# Editing a minibinder against a Pseudoalteromonas ketoacyl synthase domain

The target was a beta-ketoacyl synthase N-terminal domain-containing protein from Pseudoalteromonas.

Target sequence: MMEQSISSRLKISIADCKPPARLKGKDVRCDPLASASIRCVERLLSESSLMLPETTSVVVITKTGCVSHINKVVEAAQQSRPRQGFFSRGGPQMLANYCSIAFDLHGASYTYFIQQNPDSRTVVENIVNSLVKEKILEQVLLIEADYVGDELVVEAMYLDSCLL

Starting binder sequence: MTIIELVKLFLKYEKEFYEKEGKPVPYFQSDVKNKKPLRIVEDLSKDIIPFVVLPPEEAEEYLKEIKNN

The two are predicted to dock like this:
Amino acid sequence: MMEQSISSRLKISIADCKPPARLKGKDVRCDPLASASIRCVERLLSESSLMLPETTSVVVITKTGCVSHINKVVEAAQQSRPRQGFFSRGGPQMLANYCSIAFDLHGASYTYFIQQNPDSRTVVENIVNSLVKEKILEQVLLIEADYVGDELVVEAMYLDSCLL
Amino acid sequence: MTIIELVKLFLKYEKEFYEKEGKPVPYFQSDVKNKKPLRIVEDLSKDIIPFVVLPPEEAEEYLKEIKNN
Repeated sequence: MMEQSISSRLKISIADCKPPARLKGKDVRCDPLASASIRCVERLLSESSLMLPETTSVVVITKTGCVSHINKVVEAAQQSRPRQGFFSRGGPQMLANYCSIAFDLHGASYTYFIQQNPDSRTVVENIVNSLVKEKILEQVLLIEADYVGDELVVEAMYLDSCLL
Repeated sequence: MTIIELVKLFLKYEKEFYEKEGKPVPYFQSDVKNKKPLRIVEDLSKDIIPFVVLPPEEAEEYLKEIKNN
């Protein structure tokens, strides 16, 4: 029997979301949403006994991204001379990169910022499923991650082209 | 302001910063069409911004360049 997808979910308050051990000792400050995403993937691996191949791609779908950080960068640019590090380390794409760093994943990675509507989510899901079906991406760690009020809400799903 | 508008402002200010510094904008924010996949089209919906995110080894090389500056 073949699994089409393996998934896990995490909902945690911003205040309760501590930096993940996988990034401990690296001089990398990450947004709480990145911490929650890494922890959700850890739950996925633990619950499924998966090992993620190095070729795994990280694909993030998000309605908010790391919006607190993105706001701070934009505000700094509007009010003062921004530094190069603001854009490089705090970019909206970094949620995918934090996960790829935490799990040593070297597949091509993508981030989709979407508006809150079901059509946008479906378009992106169809794109990702097509990429996997056509073996353009071999394994995908698909992460939907959002700020919802004072909470961090993450769903992580594993897709493997060999299992489709 | 929507998340789409906010991200577009980020990209605008990033472009302006790198142009003023005389440096190329990092590939992280490149057009999805330039990196693959073949099925991602920028105009599928105005409600979607796709980012092609470089693999961590390429991102690490970029981060190493910043530390040297």

Every structure here, and every gain, loss or tie in binding, was computed rather than measured.

## Round 1: R39I

Following R39I, the binder was predicted to hold the target about as tightly as the starting design, which remained the current lead. R39, on the binder's first strand, had formed a salt bridge with target E134. Isoleucine made no stable contact, and the pose shifted. The charge pair therefore seemed dispensable.

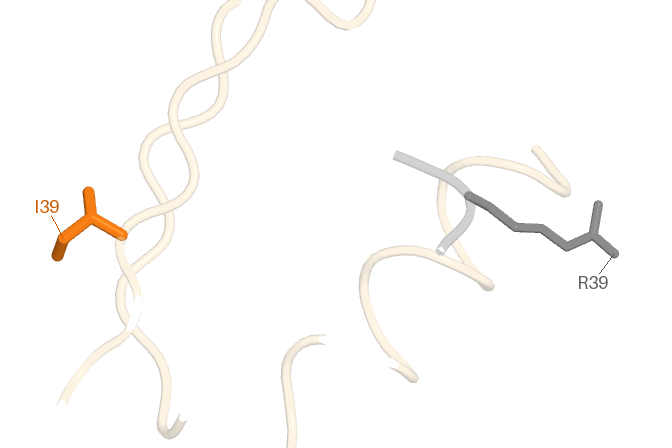
R39I, with the old binder overlaid on the new pose, the old side chain gray and the new one orange; no target residue (blue in close-ups) is near enough to appear. Dashes in these pictures mark polar contacts in a single prediction; the description keeps to bonds found in a majority of the models.

## Round 2: F17S and Y62L

The F17S/Y62L variant, set against the current lead, was a weaker predicted binder and was dropped. In the binder's first helix, F17 had rested against target P82, R83, Q84 and F87, whereas serine reached only F87. In the third helix, leucine kept Y62's contact with target S88 but could not supply its hydrogen bond. Either loss may have mattered.

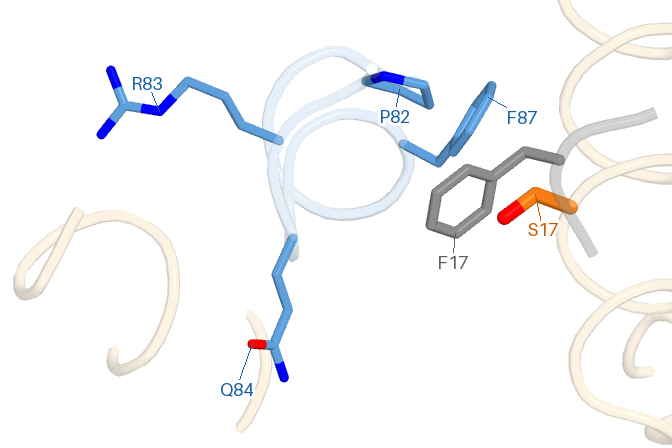
F17S beside target P82, R83, Q84 and F87.

## Round 3: I66K

I66K was evaluated for its effect on binding, and the prediction was favorable, making this variant the current lead. I66, in the binder's third helix, had lain against target S88 and R89, while lysine merely grazed target Q84. Elsewhere, binder I40 gained a backbone hydrogen bond to target Y112, and binder V41 met target Y110. Lysine's own contacts did not explain the gain, which may have come from better seating of the first strand.

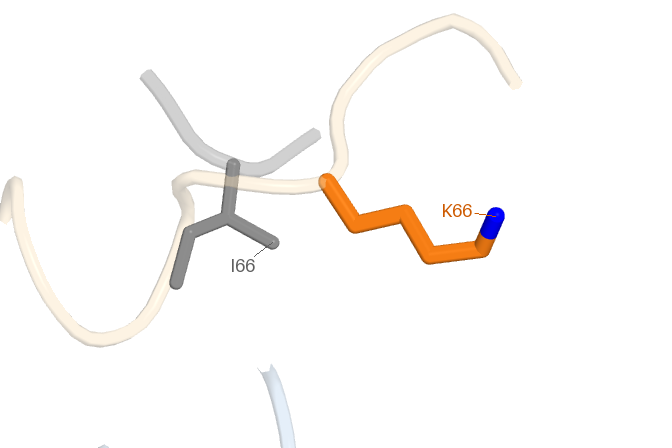
I66K, with the old binder overlaid on the new pose and no target residue within drawing range.

## Round 4: F10Y

For F10Y, predicted binding was steady, and the current lead stayed. F10, in the binder's first helix, sat against a largely nonpolar patch formed by target I70, V73, F87, G90, G91 and P92. Tyrosine kept all of this and added a hydrogen bond to the backbone of target F87. Burying a hydroxyl costs it contact with water, which may have cancelled the benefit of that bond.

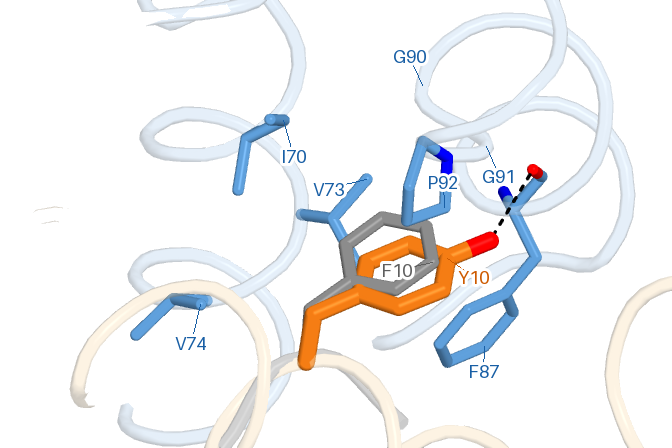
F10Y among target I70, V73, V74, F87, G90, G91 and P92.

## Round 5: Y62S

With Y62S, the binder was expected to bind less tightly than the current lead, so the edit was discarded. Binder Y62 had leaned on target S88, but serine had no lasting contact, and the pose moved. The much smaller side chain may have left the third helix poorly supported.

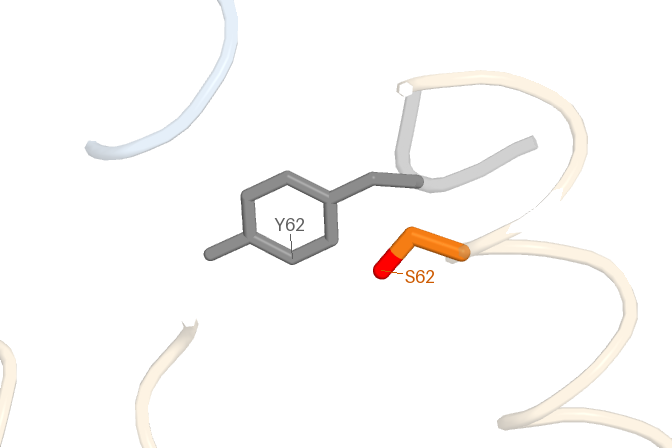
Y62S, with the old binder laid over the new pose and no target residue close enough to show.

## Round 6: F51E

Set against the current lead, the F51E variant was a weaker binder in the model and was not kept. F51, on the binder's second strand, had covered target P92 and F113 while its backbone paired with target T111. Glutamate held none of these contacts, and the pose changed. A charged group was probably a poor fit for this hydrophobic spot, and glutamate also favors strands less than phenylalanine does.

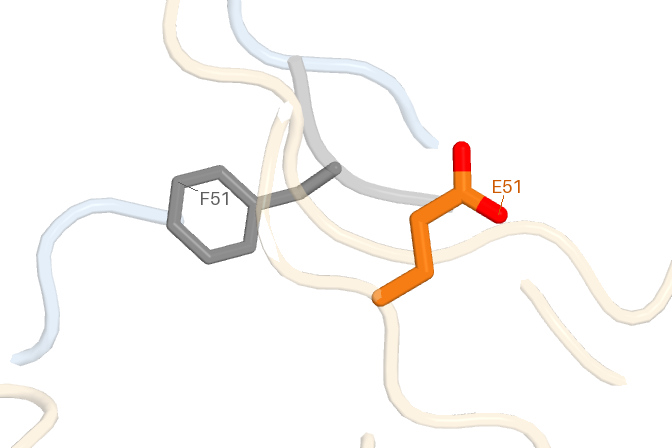
F51E, with the old binder superposed on the new pose and no target residue near enough to draw.

## Round 7: Y62M

The computed effect of Y62M on binding was neutral, leaving the current lead in place. Methionine only brushed target S88, where tyrosine had packed against it. Together with the serine result, this suggested that binder position 62 benefited from a fairly large side chain but needed neither a ring nor a close fit to that target residue.

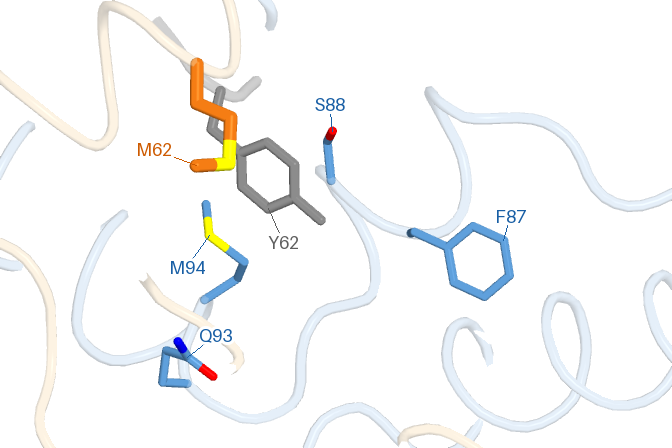
Y62M near target F87, S88, Q93 and M94.

## Round 8: Y62N and K64R

For Y62N with K64R, predicted binding was lower, and neither edit was carried forward. Both lay in the binder's third helix. Asparagine made only glancing contact with target S88, and arginine lost K64's faint contact with target K26. A short polar residue faring badly at position 62 would agree with the serine result, although K64R could have contributed.

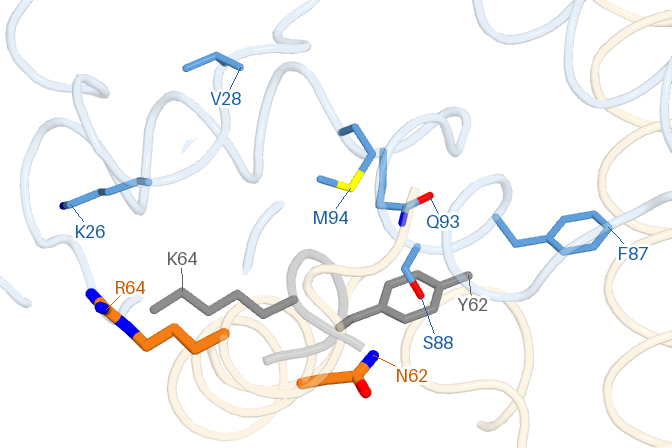
Y62N and K64R with target K26, V28, F87, S88, Q93 and M94.

## Round 9: V7Y and F10Q

Following V7Y and F10Q, the binder was predicted to bind far less tightly, and the pair was rejected. In the first helix, V7 had touched target F113, and F10 had covered the patch around target I70, F87 and P92. The variant could not be placed on the target with confidence, so its contacts were uncertain. Tyrosine may have crowded the interface, glutamine may have removed a hydrophobic anchor, or both.

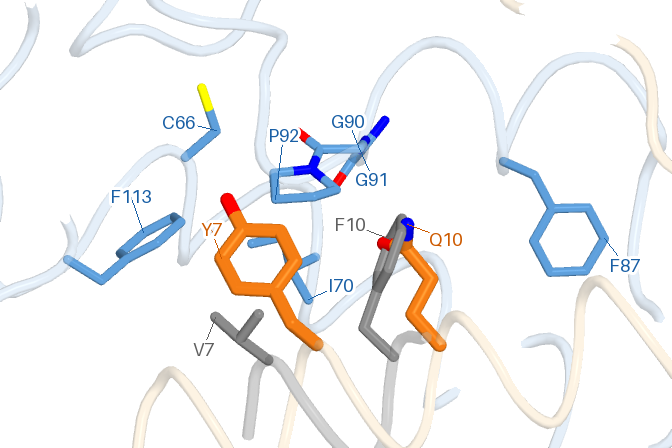
V7Y and F10Q with target C66, I70, F87, G90, G91, P92 and F113.

## Round 10: E65L

The E65L variant was predicted to be about equivalent to the current lead, which was retained. E65, in the binder's third helix, had scarcely reached target Q84, and leucine found no consistent partner. Added hydrophobicity apparently offered little at a position so peripheral to the interface.

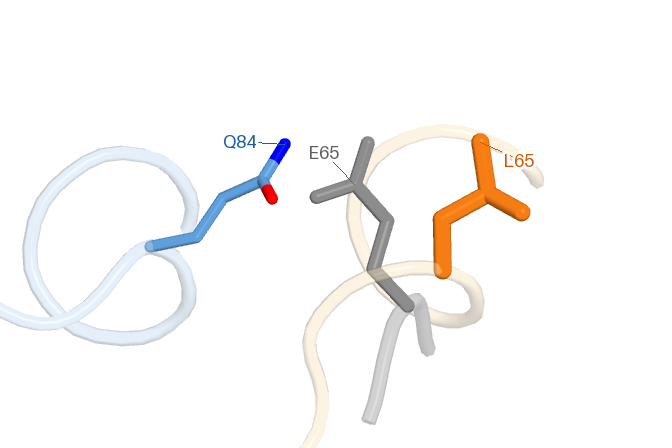
E65L near target Q84.

## Round 11: L54T

The prediction for L54T was strongly unfavorable, and the edit was set aside. L54, at the end of the binder's second strand, had made a backbone hydrogen bond to target N97, which vanished with threonine. Binder R39 and I40 also lost contacts. Threonine has the same backbone groups as leucine, so its shorter, beta-branched side chain probably acted indirectly, by changing local shape or packing.

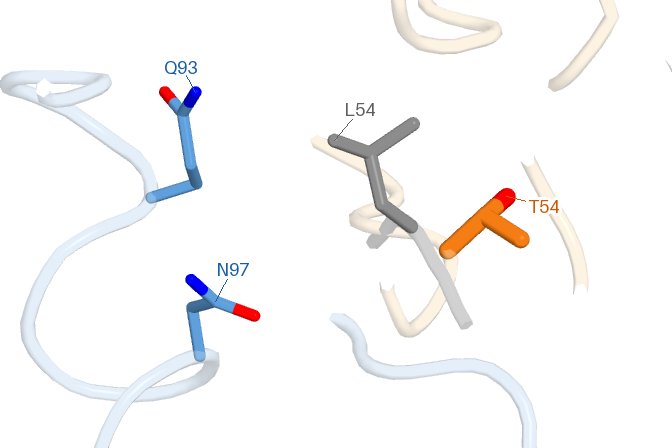
L54T beside target Q93 and N97.

## Round 12: P56L

For P56L, modelled binding was much lower, so the current lead stood. P56, at the start of the binder's third helix, had nestled against target S100, I101 and H106. Leucine kept no stable contact, and the pose shifted. Proline's compact ring restrains the backbone and suits the start of a helix, a role that a flexible hydrophobic side chain may have been unable to fill.

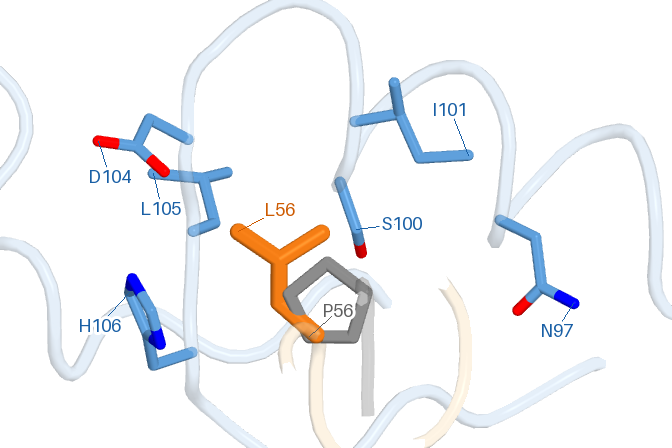
P56L with target N97, S100, I101, D104, L105 and H106.

## Round 13: L6W

After L6W, the binder was expected to hold the target far more weakly, and the edit was dropped. L6, in the first helix, had touched target I70, and tryptophan extended this to target V73 and F87. However, binder T2, I3 and I4 lost contacts with target Q115, T64 and F113, respectively. The bulky ring may have pried the start of the helix away, gaining local contact at the expense of overall fit.

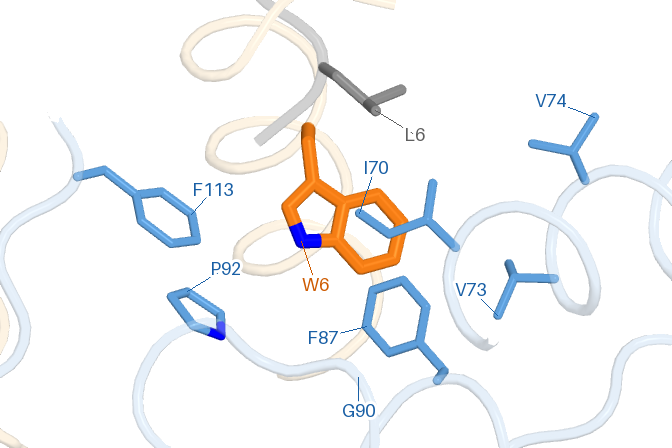
L6W among target I70, V73, V74, F87, G90, P92 and F113.

## Round 14: I40F

The I40F variant matched the current lead in predicted binding, more or less, and was not adopted. I40, on the binder's first strand, had packed against target Y110, Y112, I127 and L131, with a backbone hydrogen bond to Y112. Phenylalanine maintained none of this. The contacts did not account for the tie, which cast doubt on first-strand seating as the reason for the gain in round 3.

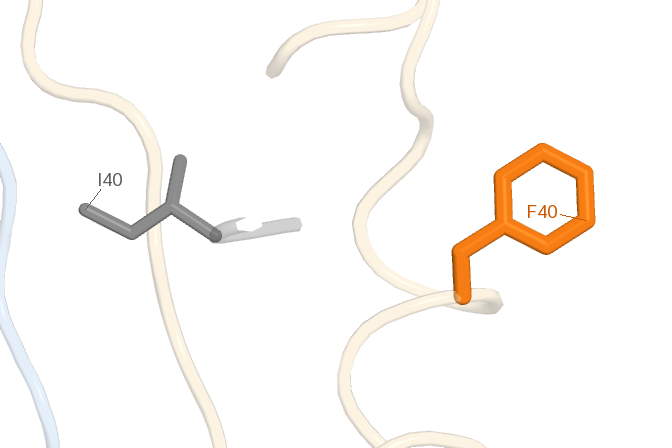
I40F, with the old binder overlaid on the new pose and no target residue close enough to appear.

## Round 15: V7I and I49L

V7I and I49L were evaluated together, and the computed effect on binding was favorable, so this variant became the current lead. In the binder's first helix, I7 kept valine's contact with target F113 and also reached target I70 and P92. On the second strand, L49 preserved the backbone pairing with target F113. The pose shifted, and binder R39 traded its salt bridge for a hydrogen bond to target Q93. Fuller hydrophobic packing at position 7 was a plausible cause, but neither edit was tried alone.

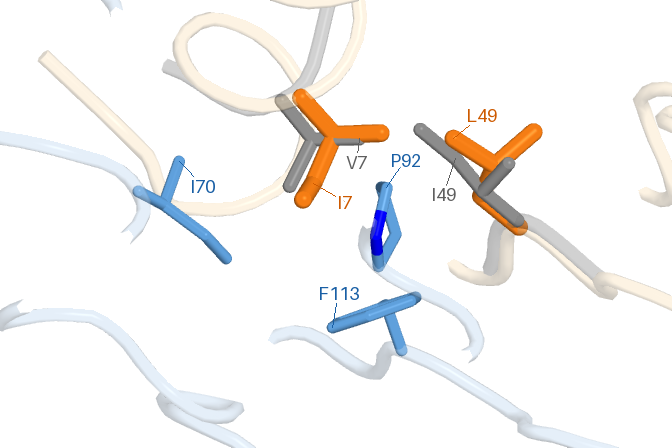
V7I and I49L with target I70, P92 and F113.

## Round 16: Y27E

For Y27E, predicted binding was lower, and the current lead was unchanged. Y27, in a binder loop, had lightly touched target Q93 and N97. Glutamate made no persistent contact, the pose moved, and binder R39 lost its hydrogen bond to target Q93. The ring may have helped organize this region despite its slight direct contact.

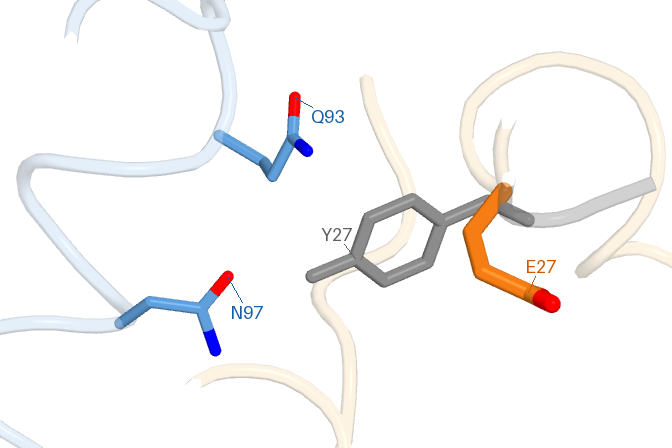
Y27E near target Q93 and N97.

## Round 17: P50V

Following P50V, the binder was predicted to bind more tightly, and the variant took over as the current lead. Both proline and valine, on the binder's second strand, lay against target Y112. Binder L44 now also met that residue, while binder R39 and F51 gained packing against target Q93. Proline lacks a backbone NH and fits poorly within a sheet, so replacing it may have let the strand settle.

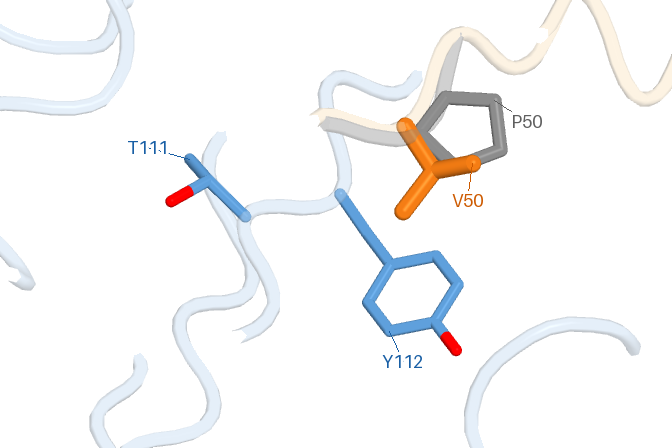
P50V beside target T111 and Y112.

## Round 18: V50A

Set against the current lead, the V50A variant was an equivalent binder in the model, so valine stayed. Alanine still touched target Y112, although binder F51 lost its contact with target Q93. This suggested that the previous gain owed more to removing proline than to valine's size or branching.

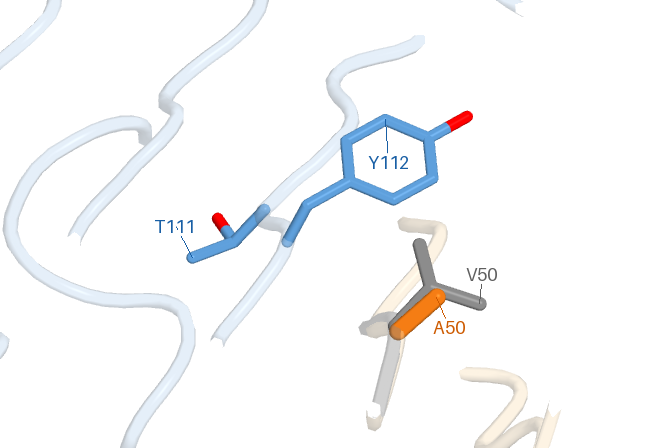
V50A beside target T111 and Y112.

## The final design

The best design carried V7I, I49L, P50V and I66K. It was predicted to bind far better than the starting design, with a confidently modelled interface.

Final binder sequence: MTIIELIKLFLKYEKEFYEKEGKPVPYFQSDVKNKKPLRIVEDLSKDILVFVVLPPEEAEEYLKEKKNN

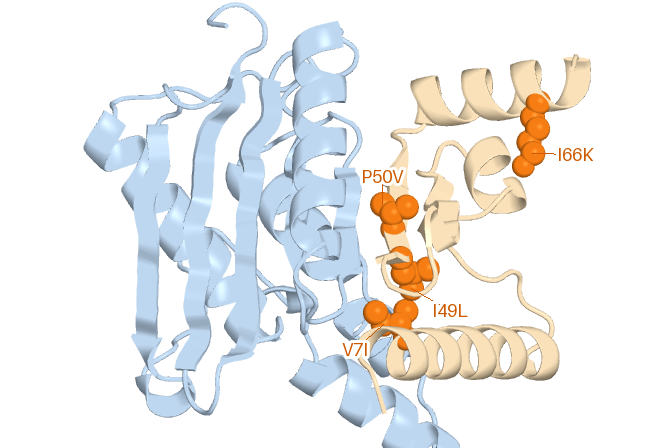
The whole final complex, with the target pale blue, the binder pale orange and the side chains that differ from the start shown as orange spheres.

## What this target wants from a binder

The predictions favored a hydrophobic helix face alongside a strand that extended the target's sheet. On the helix, binder L6, I7, F10, Y13 and F17 covered the surface around target I70, V74, F87, P92 and F113. The favored pattern was medium aliphatic side chains at 6 and 7, phenylalanine or tyrosine at 10, and retention of the rings at 13 and 17, though the one at 13 was never varied.

On the strand, the backbones of binder L49, F51 and V53 paired with target F113, T111 and S109, while binder I48 packed against target I114, V123 and V124. The predictions favored valine or alanine at 50 and phenylalanine over glutamate at 51. They also favored keeping binder Y27, L54 and P56, tyrosine or methionine at 62, and lysine at 66, although none of these held a firm target contact in the final model. Binder positions 39, 40 and 65 tolerated the edits tried.

The choices to avoid, by these predictions, were tryptophan at 6, V7Y combined with F10Q, proline at 50, glutamate at 27 or 51, threonine at 54, leucine at 56 and serine at 62. Extra local contacts were not enough on their own, and the overall fit of helix and strand appeared to matter more.